# Exploring a nanobody interface by substitution

The target is a bacterial GTP cyclohydrolase 1 type 2 homolog.

Target sequence: MANRDEILNYLNDLLNVTEFDDYCVNGMQVEGKEDVKKIVLGVSVSQRLFQQAIEKNADMILVHHGIFWKSDAQPFSLTGIFRERLALLLKNDINLLAYHLPLDAHPEFGNNAMIMKKLNIKPIKPVEIGFLGELKTKIKWDEFINQINEKIETESQVFHFGTEYVQKVLILSGGSSRYYFLTKENGADVFIGGDIKENIVRELEETNVNYINAWHYNTEKFGVQALVEIITKKFAVRCEFIDIPNPV

Starting nanobody, numbered sequentially along the chain: EVQLVESGGGLVQPGGSLRLSCAASGFPIDLRLISWVRQAPGKGLEWIGRIGISGTTNYNPSLKSLVTISRDNSKNTLYLQMNSLRAEDTATYYCATHSGPFWRGSPLAYWGQGTTVTVSS

Predicted complex (target, then binder):
Amino acid sequence: MANRDEILNYLNDLLNVTEFDDYCVNGMQVEGKEDVKKIVLGVSVSQRLFQQAIEKNADMILVHHGIFWKSDAQPFSLTGIFRERLALLLKNDINLLAYHLPLDAHPEFGNNAMIMKKLNIKPIKPVEIGFLGELKTKIKWDEFINQINEKIETESQVFHFGTEYVQKVLILSGGSSRYYFLTKENGADVFIGGDIKENIVRELEETNVNYINAWHYNTEKFGVQALVEIITKKFAVRCEFIDIPNPV
Amino acid sequence: EVQLVESGGGLVQPGGSLRLSCAASGFPIDLRLISWVRQAPGKGLEWIGRIGISGTTNYNPSLKSLVTISRDNSKNTLYLQMNSLRAEDTATYYCATHSGPFWRGSPLAYWGQGTTVTVSS
């Protein structure tokens, strides 16, 4: 078993959480028991994740999308979904940790770094919380789409308004479609993101940007999955990623 | 193309108030960290404050009680409200973007041309 605060401090330092302007409260969101034997990891908080964590006797839950956000209503009150989620954690003395932008941005095991590794893309430089990278050789659009769908295990939604061949790739996981302007700014042939908005489709067309929506959940599970090995190497705890598929 | 255009400068009496604007084009104002910076005649650059992608503001401690930074995403515009102006607040005021959502070590990448504020004695 390991001490909760030691795990928290290690992860906060590893992920440089104080360096980020973020919407999410990074690190400890809900305090539970001090002695941790079992950690459950998932992408996003939900009653389904929490029930499975309870069933597996988890002492800590670690997620990419937590309960507490700066956009939460003010004044704050514990009603509805908020109350139900918190009650599951508090009644079972379970810690909740969340790592949002720090886990997207990490150059070795963050969501975007892991996507590059899966696609055999060599990193060139960081761009926002993601990366500009380069394929070994340029490839045709349709071939690249097939590689993405296979390697990331997604059914991407594609917008082919630019070049037929791609080599330089901009990758920003999650709800990132509004960042399409970075594609040309960084000389990328294609932008891989995790969402699409109605108004963005015409803007992509008008700016001749190649865009691939690889979906939010499917682009953001890699960071928490990578933490399984990192935590188990550092602490005497059991870690388990729980996949709760999300179509977006 | 990224552009930042400051406006709202001018002559103001000591004790007065002024609101500066920074109109952004080429990117959504809420997707980059943006700072206000000023330069008094013959002096170096002085950081005033910043608004982050989350809407969180940070200020130079020496100016915190005198300034407020806000933005209007629908107009793609950043604002600097300055109150209780003094002669030492006479300066050229700039808005500038940072690279990425990082507080430390984030260089100012794109700068506006500046707007001049004169606080007359």

All structures and binding effects described here are computed predictions rather than measurements.

## 1. F27M+G100A+P101Y

How does F27M+G100A+P101Y compare with the starting nanobody? It is predicted to underperform it.

In the binder's CDR3 loop, Pro101 rests against target Glu128 and Ile129 and shares a backbone hydrogen bond with Asp21. Tyr101 instead contacts target Glu128 and Leu182. Binder Phe102 takes over the Asp21 bond, while Trp103 loses its hydrogen bonds to target Glu19 and Phe20. That loss may matter, but binder Met27 and Ala100 could share the blame despite unchanged contacts. The starting nanobody remains the working design.

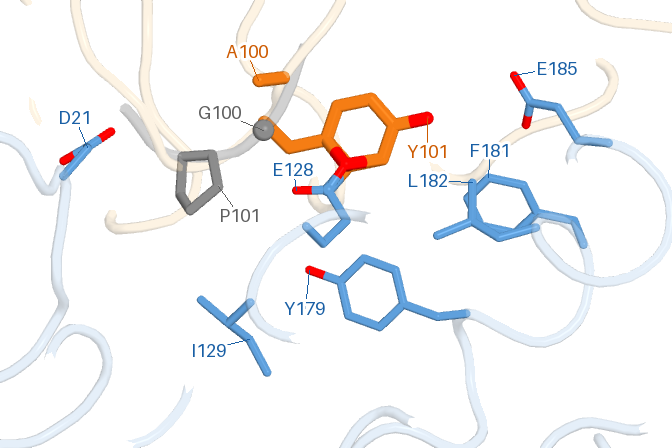
P101Y and G100A near target Asp21, Glu128, Ile129 and Leu182, with old side chains gray, new ones orange and target residues blue. The close-ups each come from a single predicted structure, whose polar contacts are dashed; a bond that most other predictions lack is treated as absent in the text.

## 2. L31Y+R104H

Does L31Y+R104H enhance affinity over the working design? No, predicted affinity is greatly diminished.

Binder Leu31, in CDR1, nestles against target Arg178, Tyr179 and Phe181, while Arg104 in CDR3 forms a salt bridge with target Glu19. The variant has no reliable modelled placement, so its contacts are unknown. Tyrosine may be too bulky, and a mostly neutral histidine would replace arginine's charge poorly.

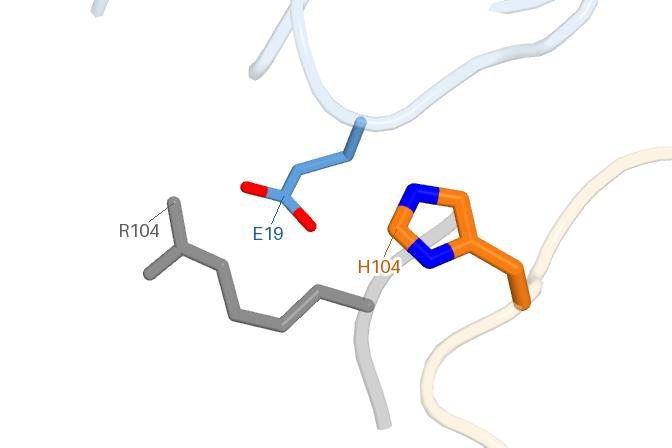
R104H beside target Glu19, with the variant overlaid on the earlier design's pose.

## 3. I53V+P101N

Would I53V+P101N tighten or loosen the grip on the target? The prediction is that it tightens it.

In CDR2, Ile53 contacts target Asp21 and Tyr23, whereas the smaller Val53 only grazes Tyr179. Binder Asn101 hydrogen-bonds to target Tyr179 and, through its backbone, to Glu128. The nanobody shifts, and its Phe102 takes over the backbone bond to target Asp21 and trades Phe20 for Leu101. A small polar residue plausibly suits position 101, though neither substitution is tested alone. Both enter the working design.

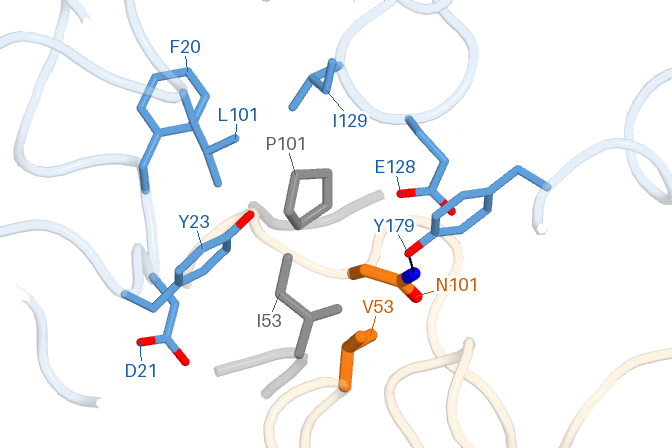
P101N and I53V among target Asp21, Tyr23, Glu128 and Tyr179.

## 4. P28F+L31W

Does P28F+L31W hurt binding? Yes, it hurts predicted binding badly.

Binder Pro28 and Leu31 both lie against Phe181, on a target helix. With large aromatics at both positions, the nanobody cannot be placed with confidence. Crowding of this CDR1 patch is a reasonable guess.

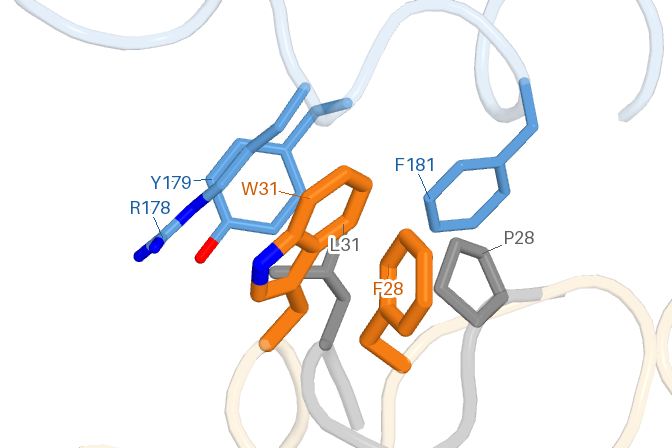
L31W and P28F with target Arg178, Tyr179 and Phe181.

## 5. D30S+V53L+N101H

Does D30S+V53L+N101H improve affinity? No, computed affinity drops sharply.

Serine cannot reproduce the salt bridge from binder Asp30 to target Arg178, and histidine may not fit where Asn101 meets target Glu128 and Tyr179. Binder Val53 has little contact to lose. No trustworthy bound arrangement emerges, leaving the cause unresolved.

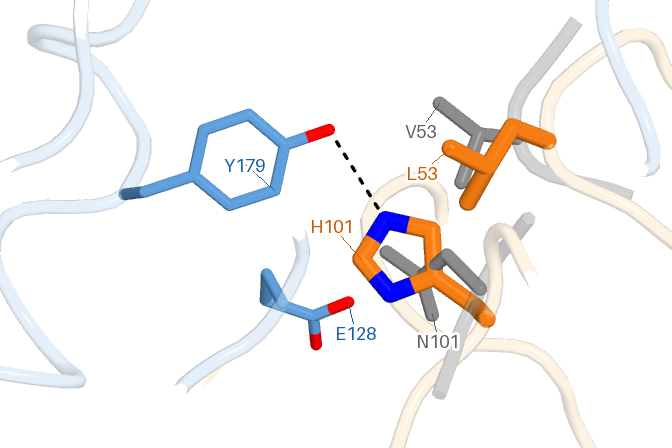
N101H and V53L with target Glu128 and Tyr179.

## 6. R104Y

Would the R104Y variant bind better or worse than the working design? Far worse, according to the prediction.

In the working design, Arg104 now hydrogen-bonds to the backbone of target Thr18 and Phe20. Tyr104 keeps a backbone bond to target Glu19 and lies along Glu19, Phe20 and Asp21, but forfeits arginine's side-chain bonds. In this setting, the added packing apparently fails to repay that loss.

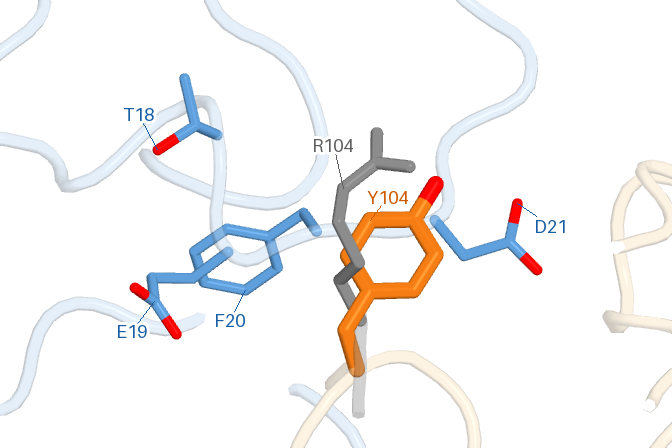
R104Y beside target Thr18, Glu19, Phe20 and Asp21.

## 7. N101S

How does N101S fare against the working design? It is predicted to outperform it.

Binder Ser101 gives up asparagine's hydrogen bond to target Tyr179, keeps the backbone bond to Glu128 and adds a side-chain bond to that same glutamate. A short hydroxyl is a good partner for a carboxylate. It may also let the loop settle, since binder Phe102 gains contact with target Ile129, and binder Trp103 with target Glu19. N101S is carried forward.

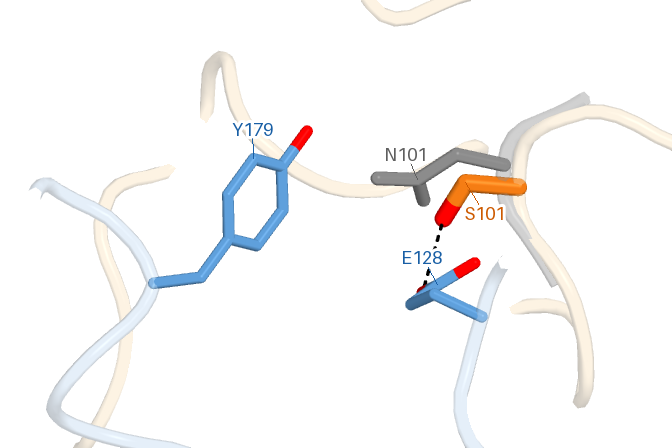
N101S next to target Glu128 and Tyr179.

## 8. G26E+R32G

Does G26E+R32G show enhanced affinity? No, modelled affinity is much diminished.

Binder position 26 only skims target Phe181 before and after. Replacing binder Arg32 with glycine, however, erases a salt bridge to target Glu185 and leaves no lasting contact. That is the likelier cause, although both substitutions could also alter the shape of CDR1.

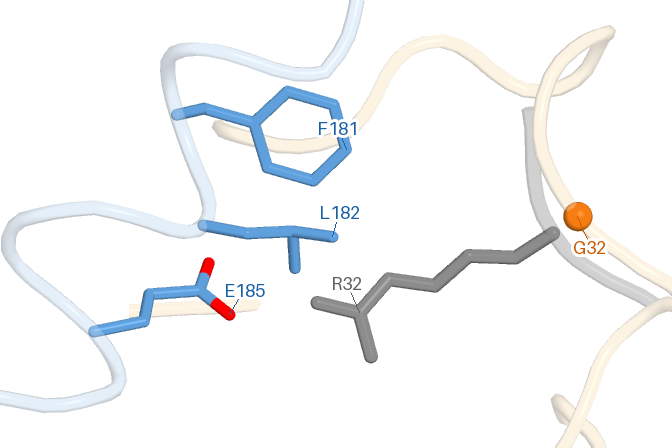
R32G near target Phe181, Leu182 and Glu185.

## 9. W103R+R104Y+P107E

Would W103R+R104Y+P107E tighten or loosen the grip? It is expected to loosen it.

Binder Trp103 spans target Glu19, Phe20, Glu128 and Ile129. Arg103 gains a salt bridge to Glu19 and still meets Phe20, but lets go of Glu128 and Ile129. Binder Tyr104 again lacks arginine's side-chain bonds, and position 107 stays out of contact. The new charge pair seems insufficient to offset the combined losses.

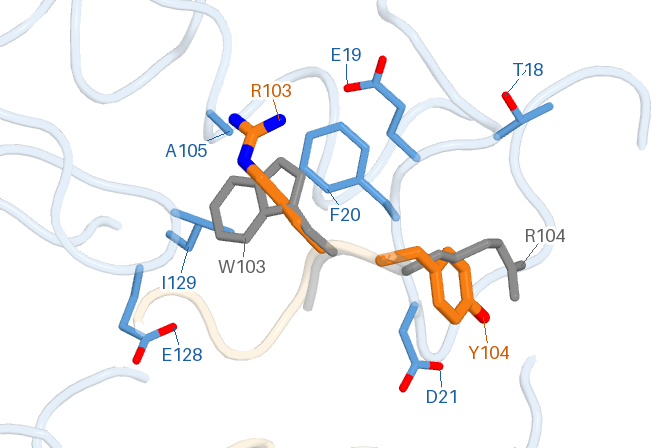
R104Y and W103R among target Glu19, Phe20, Glu128 and Ile129.

## 10. L31V

Does L31V hurt binding? Yes, predicted binding suffers.

Like leucine, binder Val31 touches target Arg178, Tyr179 and Phe181, and it even adds a backbone hydrogen bond to Tyr179. The contacts do not explain the decline, though leucine's longer reach may fill the site better.

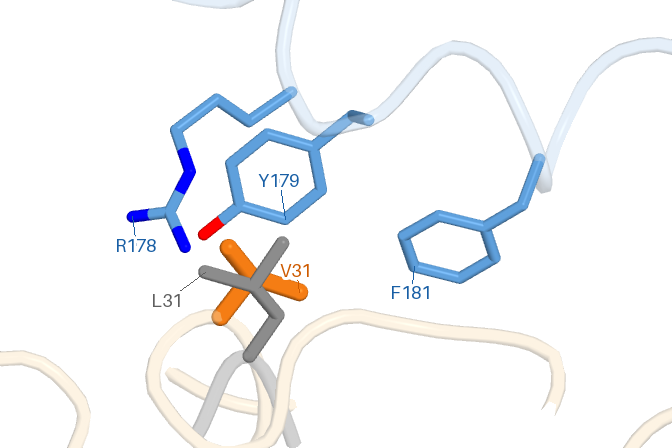
L31V against target Arg178, Tyr179 and Phe181.

## 11. F27L+Y110L

Does F27L+Y110L improve affinity? No, predicted affinity drops.

Binder Phe27 leans on target Phe181, and binder Tyr110 brushes target Glu185. Neither leucine keeps a steady contact. The aromatic side chains probably provide reach that leucine lacks, but their separate contributions are unknown.

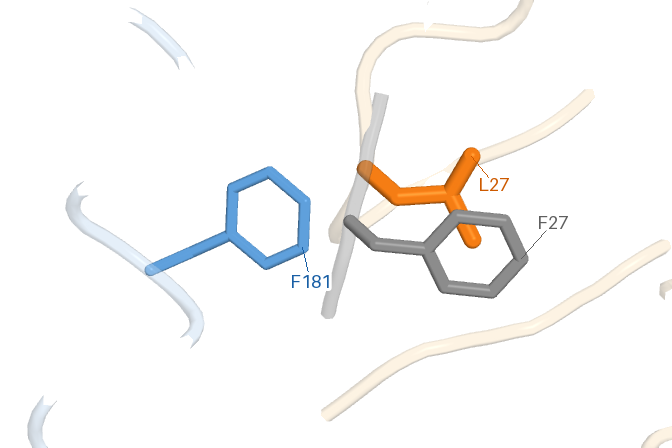
F27L beside target Phe181.

## 12. V53P

Would the V53P variant bind better or worse than the working design? Neither: predicted binding is about the same.

Binder Val53 lightly touches target Tyr23 and Tyr179, and proline retains only the Tyr23 contact. Elsewhere, binder Thr56 gains a hydrogen bond to target Lys70 while CDR3 sheds some packing. Position 53 appears peripheral in this pose, and valine stays.

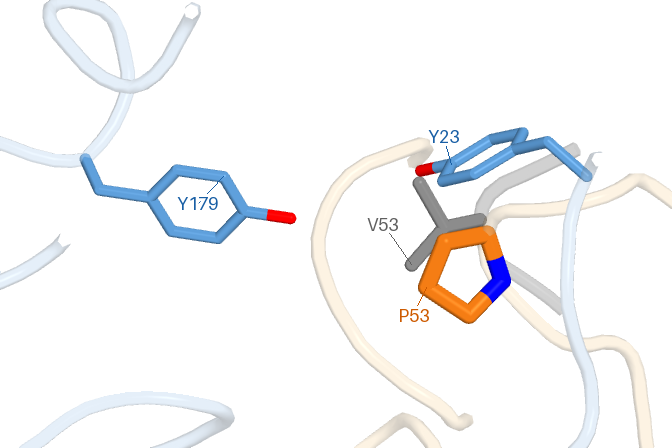
V53P near target Tyr23 and Tyr179.

## 13. S54D+R104Y+G105R

How does S54D+R104Y+G105R compare with the working design? It is predicted to come out ahead.

Binder Ser54 rests on target Tyr23, whereas Asp54 forms a salt bridge with target Lys70. Binder Tyr104 loses arginine's side-chain bonds but keeps the backbone bond to target Glu19 and the packing against Phe20 and Asp21. Binder Arg105, like the glycine it replaces, makes no persistent contact.

The salt bridge is an appealing explanation, given how poorly R104Y fares alone in design 6. Still, the background has changed since then, and Arg105 could act indirectly, so no single substitution earns the credit. All three join the working design.

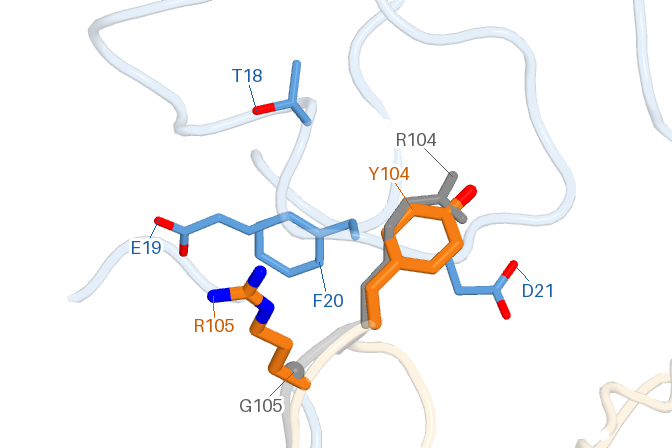
R104Y and G105R alongside target Thr18, Glu19, Phe20 and Asp21.

## 14. S99G+Y104F+Y110W

Does S99G+Y104F+Y110W enhance affinity? No, computed affinity is severely diminished.

Binder Phe104 preserves tyrosine's contacts. Tyr110, however, now hydrogen-bonds to and presses against target Glu185, which tryptophan scarcely reaches. Binder Gly99 loses serine's faint contact with target Glu128 and may make CDR3 floppier, while binder Phe102 leaves target Tyr23. Any of these changes could contribute, and the substitutions are dropped.

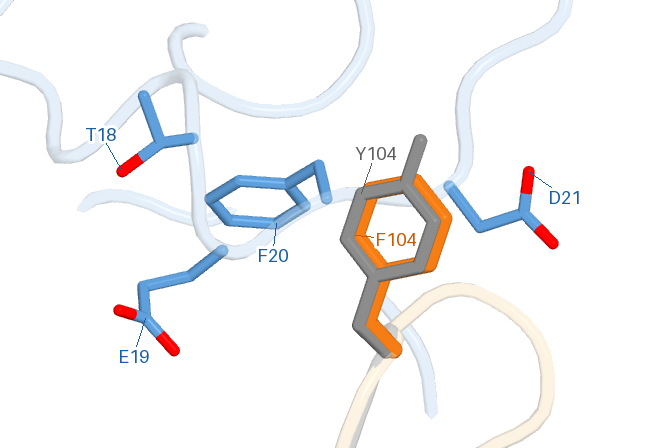
Y104F with target Thr18, Glu19, Phe20 and Asp21.

## What this target wants

The best overall is design 13, which carries I53V+S54D+P101S+R104Y+G105R. It is predicted to bind far better than the start, with a confidently modelled interface.

Final sequence: EVQLVESGGGLVQPGGSLRLSCAASGFPIDLRLISWVRQAPGKGLEWIGRIGVDGTTNYNPSLKSLVTISRDNSKNTLYLQMNSLRAEDTATYYCATHSGSFWYRSPLAYWGQGTTVTVSS

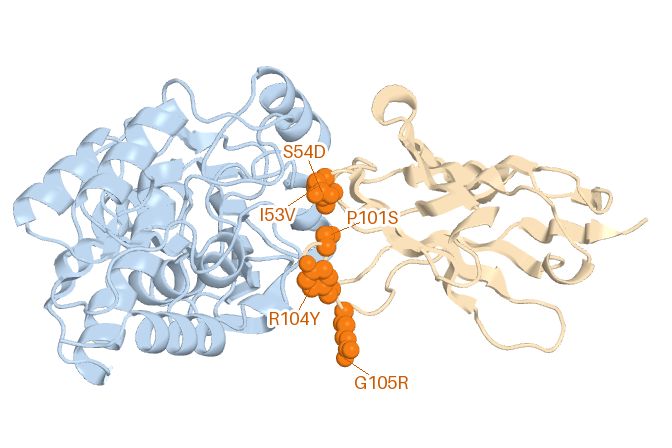
The whole final complex, with the target pale blue, the binder pale orange and side chains that differ from the start as orange spheres.

In CDR1, the predictions favor keeping Phe27, Pro28 and Leu31 as a hydrophobic cluster around target Phe181. Complementary charges accompany it: binder Asp30 pairs with target Arg178, binder Arg32 with target Glu185 and, in CDR2, Asp54 with target Lys70.

In CDR3, they favor a small hydrogen-bonding serine at 101 facing target Glu128, followed by aromatics. Binder Phe102 covers target Tyr23 and Leu101, and Trp103 reaches from target Glu19 and Phe20 to Glu128 and Ile129. The backbones of binder residues 102 and 104 bond to target Asp21 and Glu19, respectively, while binder Tyr110 hydrogen-bonds to target Glu185.

Binder position 53 accepts valine or proline, whereas tyrosine at 104 appears in an improved design only alongside Asp54 and Arg105. The predictions discourage shortening Leu31. Less directly, because these changes come in combinations, they also discourage enlarging positions 28 and 31, placing rings larger than proline at 101, removing the CDR1 charges, or replacing Phe27, Trp103 or Tyr110.